Biochemist: The target is a putative quinol monooxygenase from Uliginosibacterium: MSIHVFASVTPKPEHLAAAEAILREAVTHSRKEPGCLRYDLFRTVQGEPGFQFFETYTDQAALAAHAQSAHFQTLKEQITPLLARPLAISITTAVDVAV

The starting design is a 92-residue minibinder: GRYRVKVVFTVELDKDSEAPKEFTLALIQAIYDNPGLGKIRFKIREVGGKAVFDIVLTAVSDDEEEAEEKLERFEELKEEFLELERELKRRQ

The two are predicted to dock like this:
């Protein structure tokens, strides 16, 4: 059963450009993972500036592999000092998703 | 100098229950919730009807006080996971 993750990244305003660059690299690396079916990066339009991710993995094991990957550890190290608030995620399964 | 911290433990759950899936999600969530703490690593083996989680928490610090704080946090996480194991076993 596919796992879908929604993640919010809220950088400090002075770090928005640096954060975006780091997140674009994370997209590149994540999309190379065999179990990562989708890894999309979005910019918030209204409210506090920031970014959203929509991610899809083949199963829980694939998400676990992503979370434990070297490139994800690098992402956390680079992004954490730039954040206004902690990363937020929601781990979900589909109720009704267009294929 | 450089200080290394390592905590290792195991959790055993019925492989045919929902407990291994629930425990896996808790481990994943902990990785996201503790970005500055260090590495949370785990592997799952099947042994005689059990899913056995081998869990390794590691960190490296240049400051002894910081290393001690990370060790304390790792011991807290271990106890949280062992309590979750106990809770999940009560449901089996």

How does it sit on the target?

Structural biologist: All the structures and outcomes here are computed predictions, with no experimental test behind them. Along the binder's first helix, L25 rests against target Q60 and I91, I28 against L63 and A64, Q29 against I89, I31 against A67, and Y32 against F72 and I89. Backbone hydrogen bonds link binder K21 to target Q60 and binder I31 to target K76. In a binder loop, P35 also meets that lysine. On the binder's second strand, F42 lies against target A64 and Q68, with a backbone hydrogen bond to Q68.

Biochemist: The first trial edits the binder with F42P, replacing that ring against target A64 and Q68. What happens?

Structural biologist: It is predicted to be severely damaging, and no reliable bound arrangement emerges. Proline lacks both the aromatic ring and a backbone NH, so it may disrupt packing and the strand's hydrogen bonding together.

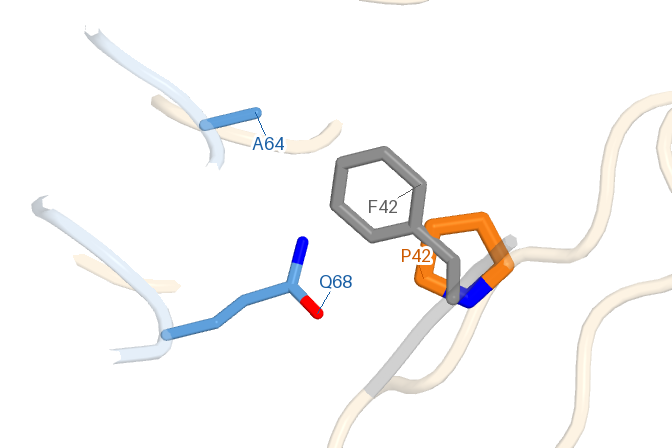
F42P beside target A64 and Q68, with the old side chain gray, the new one orange and target residues blue. Only one of the repeated predictions is pictured each time, with dashes for its possible hydrogen bonds; some don't hold up in repeat predictions, and the text doesn't count them.

Biochemist: What about F42H, putting a different ring by the same two residues?

Structural biologist: It performs about equally in silico, so F42 stays. Histidine keeps the backbone bond and trades the packing for another hydrogen bond to target Q68, while binder K21 loses its bond to target Q60. The new polar contact may offset those losses.

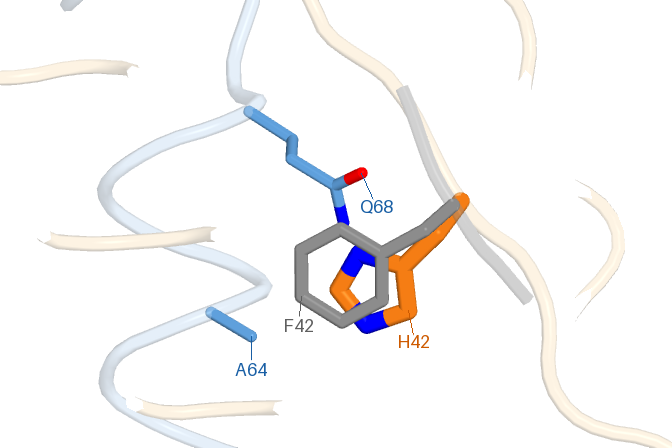
F42H beside target A64 and Q68.

Biochemist: In the helix, K21 bonds to target Q60, and I28 touches target L63 and A64. How do K21G and I28L fare together?

Structural biologist: The pair underperforms badly in silico. Both positions keep their contacts, which leaves the drop unexplained. Glycine may destabilize the helix, or leucine may fit less well, but the trial cannot separate them.

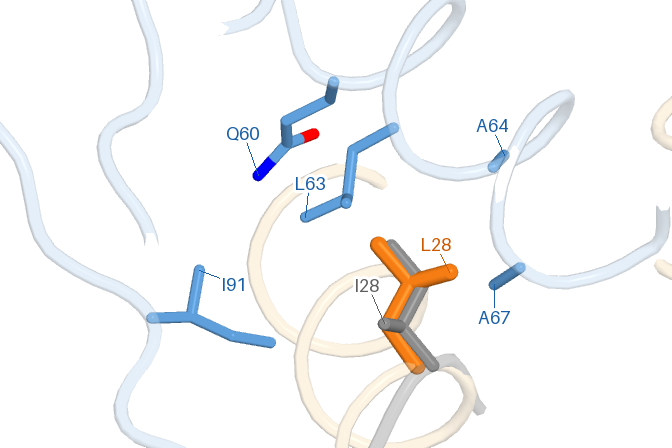
I28L among target Q60, L63, A64, A67 and I91.

Biochemist: And I28R with I40D? I28 sits on target L63 and A64, while I40, on the strand, only grazes target Q68.

Structural biologist: Together they are predicted to be highly damaging. There is no dependable model of the complex. A charge facing that nonpolar patch is a plausible cause, though the aspartate could contribute too.

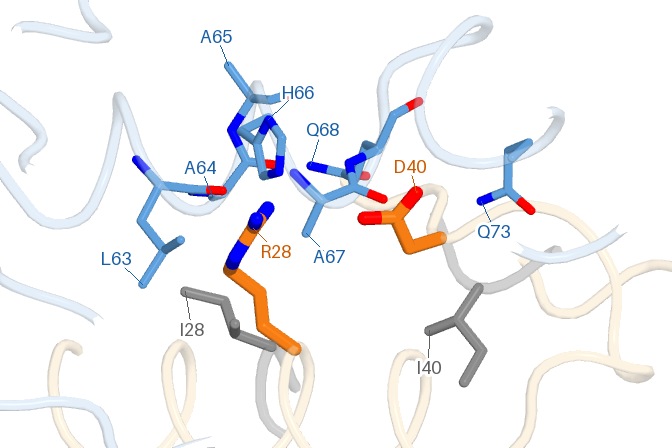
I28R and I40D, laid onto the earlier design's pose, near target L63, A64, A67 and Q68.

Biochemist: Suppose I28Q alone changes the side chain facing target L63 and A64?

Structural biologist: It underperforms by a wide margin in silico, again without a trustworthy placement. Even an uncharged polar group seems unsuited to this patch, probably because it sheds water without finding good hydrogen-bond partners.

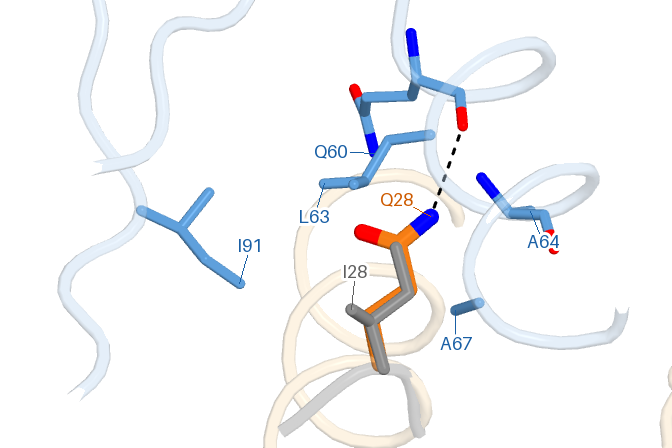
I28Q with target L63, A64 and their neighbors.

Biochemist: F42A cuts the ring touching target A64 and Q68 back to a methyl group. How does that compare?

Structural biologist: It underperforms the starting design in silico. The backbone bond to target Q68 survives but the packing disappears, suggesting that the ring adds something the backbone alone cannot.

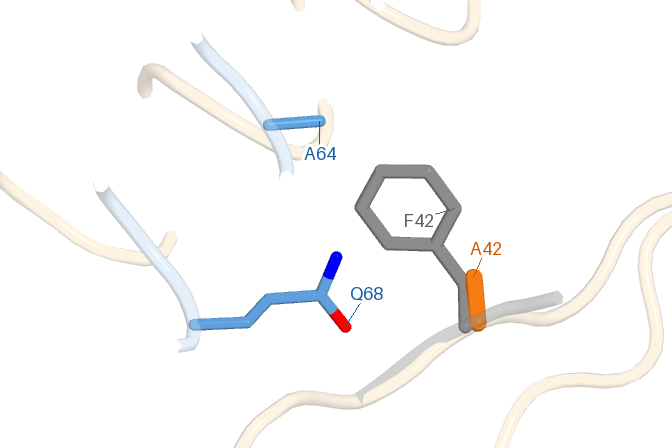
F42A next to target A64 and Q68.

Biochemist: On the helix, L25 contacts target Q60 and I91, and Y32 contacts target F72 and I89. What comes of L25N with Y32L?

Structural biologist: The combination is predicted to be damaging. N25 swaps its packing for a hydrogen bond to target Q60, and L32 touches target A67, F72, I89 and I91. Binder I31 gains target Q68, while binder F42 loses target A64. Touching more residues need not mean fitting better, though neither edit can be blamed alone.

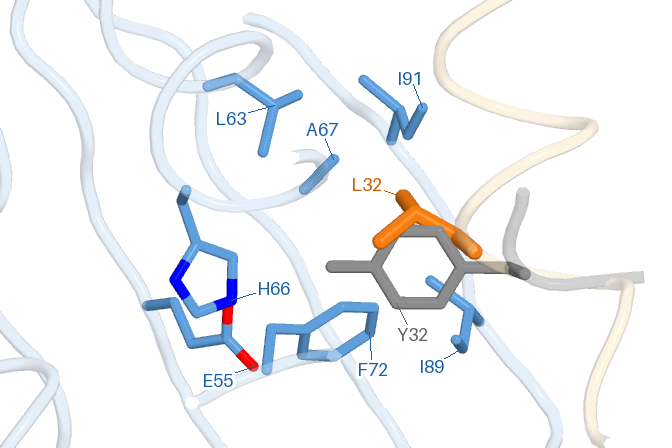
Y32L amid target residues including A67, F72, I89 and I91.

Biochemist: L25S changes that same leucine by target Q60 and I91, and comes with P35E, replacing the loop proline against target K76. The result?

Structural biologist: They are predicted to be tolerated, with no real gain, so neither is kept. S25 hydrogen-bonds to target Q60, and E35 just brushes target T80, L83 and L87. The original packing at these positions appears replaceable, although opposing effects could be cancelling.

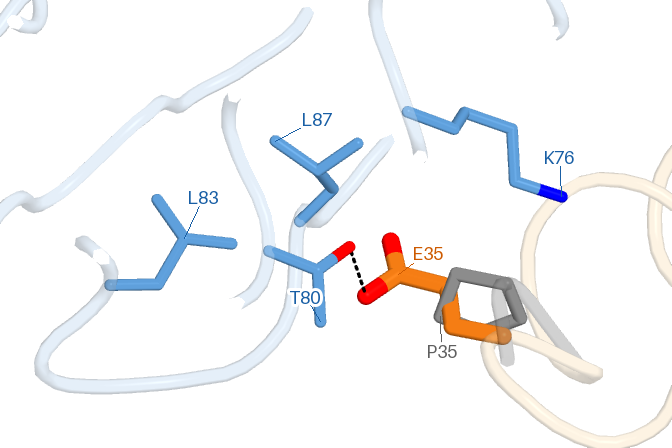
P35E near target K76, T80, L83 and L87.

Biochemist: How does F42L do, with an aliphatic side chain replacing the ring on target A64 and Q68?

Structural biologist: In silico, it underperforms heavily. Leucine keeps only the backbone bond to target Q68, and binder K21 loses its bond to target Q60. Being hydrophobic is apparently not enough here.

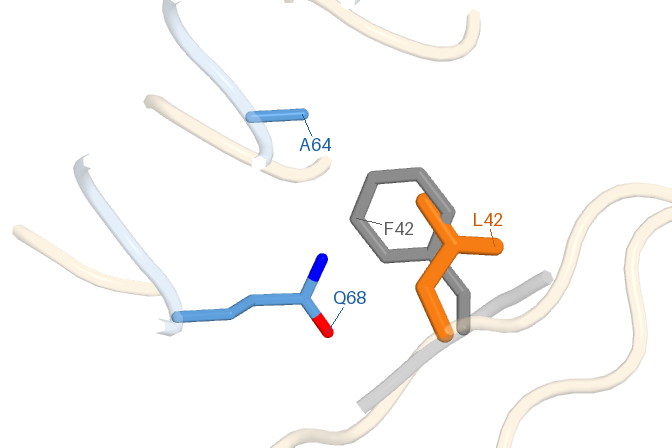
F42L alongside target A64 and Q68.

Biochemist: What does Y32E do where the helix meets target F72 and I89?

Structural biologist: The predicted damage is large, and the binder cannot be placed with confidence. Glutamate probably pays a steep price for bringing a charge against those hydrophobic side chains.

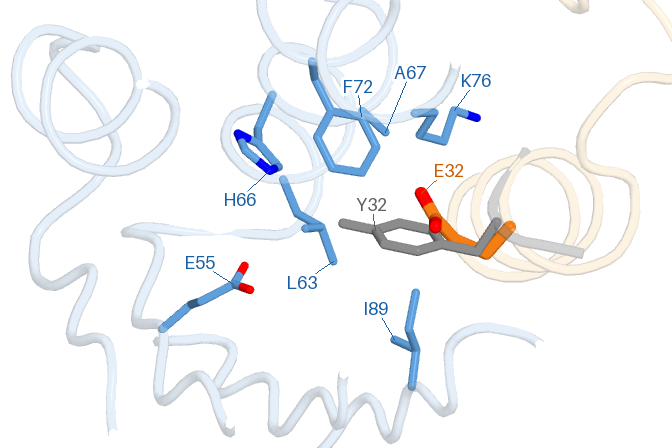
Y32E with target E55, F72, I89 and surrounding residues.

Biochemist: And F42I, at the strand's contact with target A64 and Q68?

Structural biologist: That strongly underperforms in silico. Isoleucine retains the backbone bond and packing with target Q68, but misses A64. Binder I28 gains target I91, and binder K21 loses its bond to target Q60. A branched side chain may be a poor substitute for a flat ring.

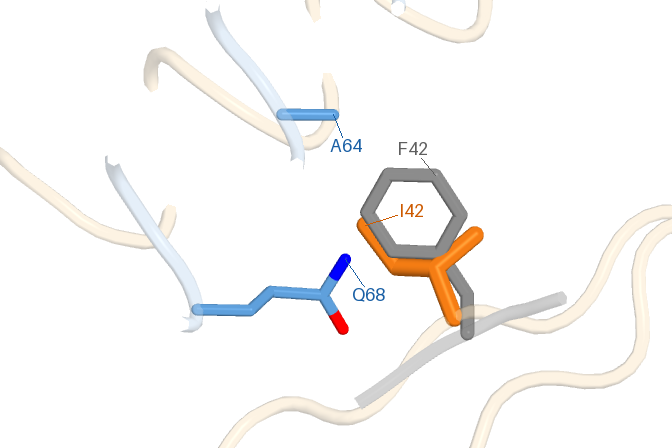
F42I by target A64 and Q68.

Biochemist: L25K puts a lysine where the helix leans on target Q60 and I91. What follows?

Structural biologist: It is predicted to be damaging. Lysine loses target I91 and scarcely reaches Q60, so it seems to offer neither leucine's packing nor serine's hydrogen bond.

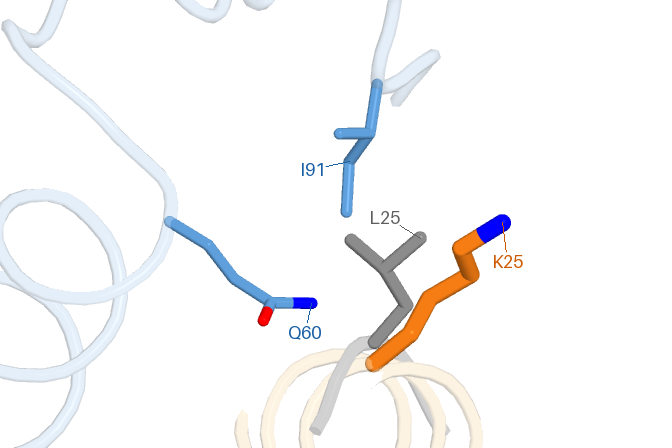
L25K beside target Q60 and I91.

Biochemist: What if F42G removes the side chain against target A64 and Q68 altogether?

Structural biologist: Glycine underperforms in silico, though less than leucine or isoleucine. The backbone bond remains, and binder R41 gains a hydrogen bond to the backbone of target Q68. Empty space may cost less than an ill-fitting shape.

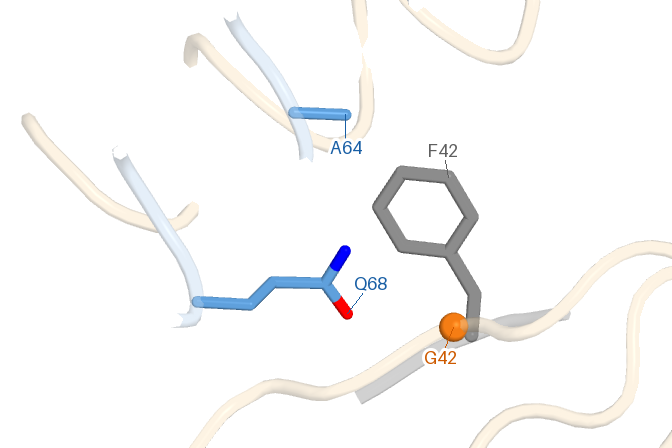
F42G near target A64 and Q68.

Biochemist: On that strand, I40 has only a glancing contact with target Q68. How does I40S turn out?

Structural biologist: It is predicted to be damaging. Serine still skims target Q68, binder I28 gains target I91, and binder G38 gains a backbone hydrogen bond to target Q73. These contacts don't account for the result; perhaps isoleucine supports the binder's own fold.

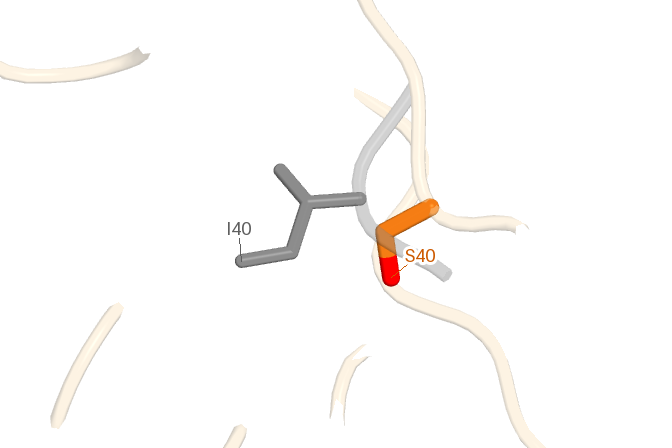
I40S, with no target residue close enough to be drawn.

Biochemist: And F42V, setting valine where the ring meets target A64 and Q68?

Structural biologist: Valine underperforms sharply in silico, leaving the start as the best design so far. It keeps the backbone bond without the packing, and binder I28 picks up target I91. Binder K21 loses its bond to target Q60, but that also happens with the tolerated histidine, so side-chain shape is the likelier cause.

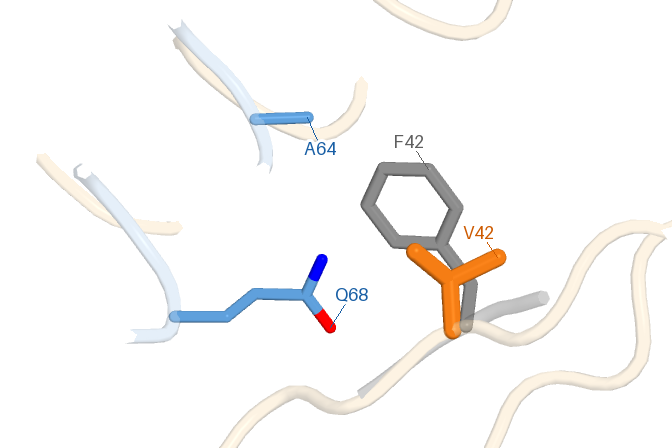
F42V with target A64 and Q68.

Biochemist: Next door, binder R41 makes only faint contact with target Q68. What about R41M?

Structural biologist: It outperforms the start in silico and becomes the best design so far. Methionine settles against target Q68, and its flexible, uncharged chain may lie along the glutamine more readily than arginine does.

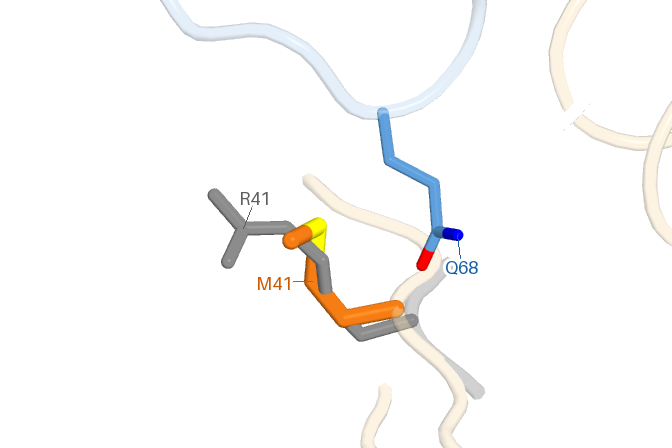
R41M beside target Q68.

Biochemist: With M41 carried forward, T24Q changes a helix residue resting on target Q60. How does it fare?

Structural biologist: The edit is predicted to be advantageous, and it is kept. Glutamine preserves the packing on target Q60 and adds a hydrogen bond to it, plausibly because its longer reach lets the two amides pair.

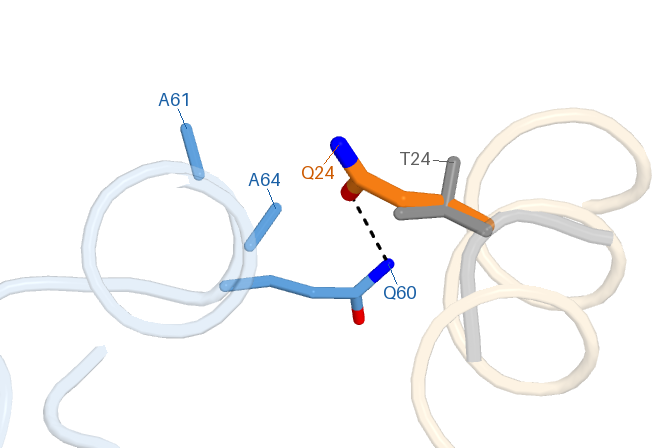
T24Q near target Q60, A61 and A64.

Biochemist: On that design come P35A and F42W, where proline touches target K76 and phenylalanine touches target A64 and Q68. What is the outcome?

Structural biologist: The pair outperforms the best design so far in silico, and both edits are carried forward. A35 and W42 retain their predecessors' contacts, including the backbone bond. Binder Q24 gives up target Q60, hydrogen bond included, to lie against A64. Binder I31 gains packing on target K76, and binder Q29 loses target I89. A broader ring or a more flexible loop may reseat the binder, but neither edit earns the credit alone.

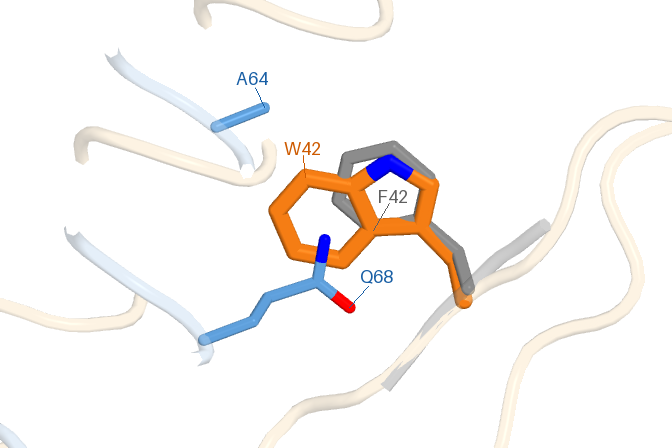
F42W next to target A64 and Q68.

Biochemist: Y32F then removes the hydroxyl from the ring against target F72 and I89. Does it matter?

Structural biologist: It is predicted to be tolerated, about level with the best design so far, so Y32 stays. Phenylalanine keeps both contacts, and binder Q29 regains target I89. The hydroxyl seems dispensable.

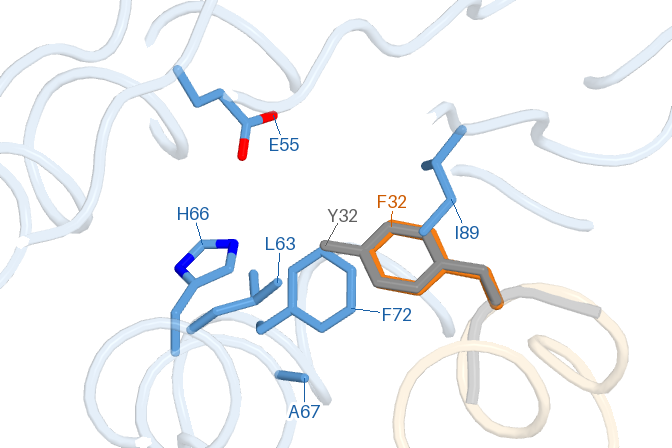
Y32F with target F72, I89 and nearby residues.

Biochemist: Which design is best overall?

Structural biologist: The one carrying T24Q, P35A, R41M and F42W, which far outperforms the start in silico and has a confidently predicted interface: GRYRVKVVFTVELDKDSEAPKEFQLALIQAIYDNAGLGKIMWKIREVGGKAVFDIVLTAVSDDEEEAEEKLERFEELKEEFLELERELKRRQ

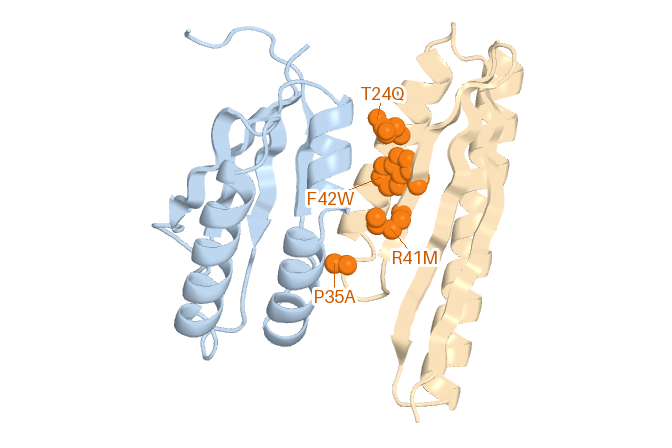
The whole final complex, with the target pale blue, the binder pale orange and side chains that differ from the start as orange spheres.

Biochemist: So what does this target want from a binder?

Structural biologist: The predictions favor a helix with a hydrophobic face: I28 on target L63 and A64, I31 on target A67, F72 and K76, and tyrosine or phenylalanine at 32 on target F72 and I89. Glutamine suits binder position 24, while 25 and 35 allow some variation.

On the strand, they favor enclosing target Q68 with methionine at 41, and with a backbone hydrogen bond and an aromatic ring at 42. That ring is tryptophan in the best design, alongside alanine at 35.

They argue against polar residues at binder position 28, glutamate at 32, lysine at 25, and small residues at 42, with proline and branched aliphatic side chains worse still there. They also favor keeping binder I40, even though it hardly meets the target.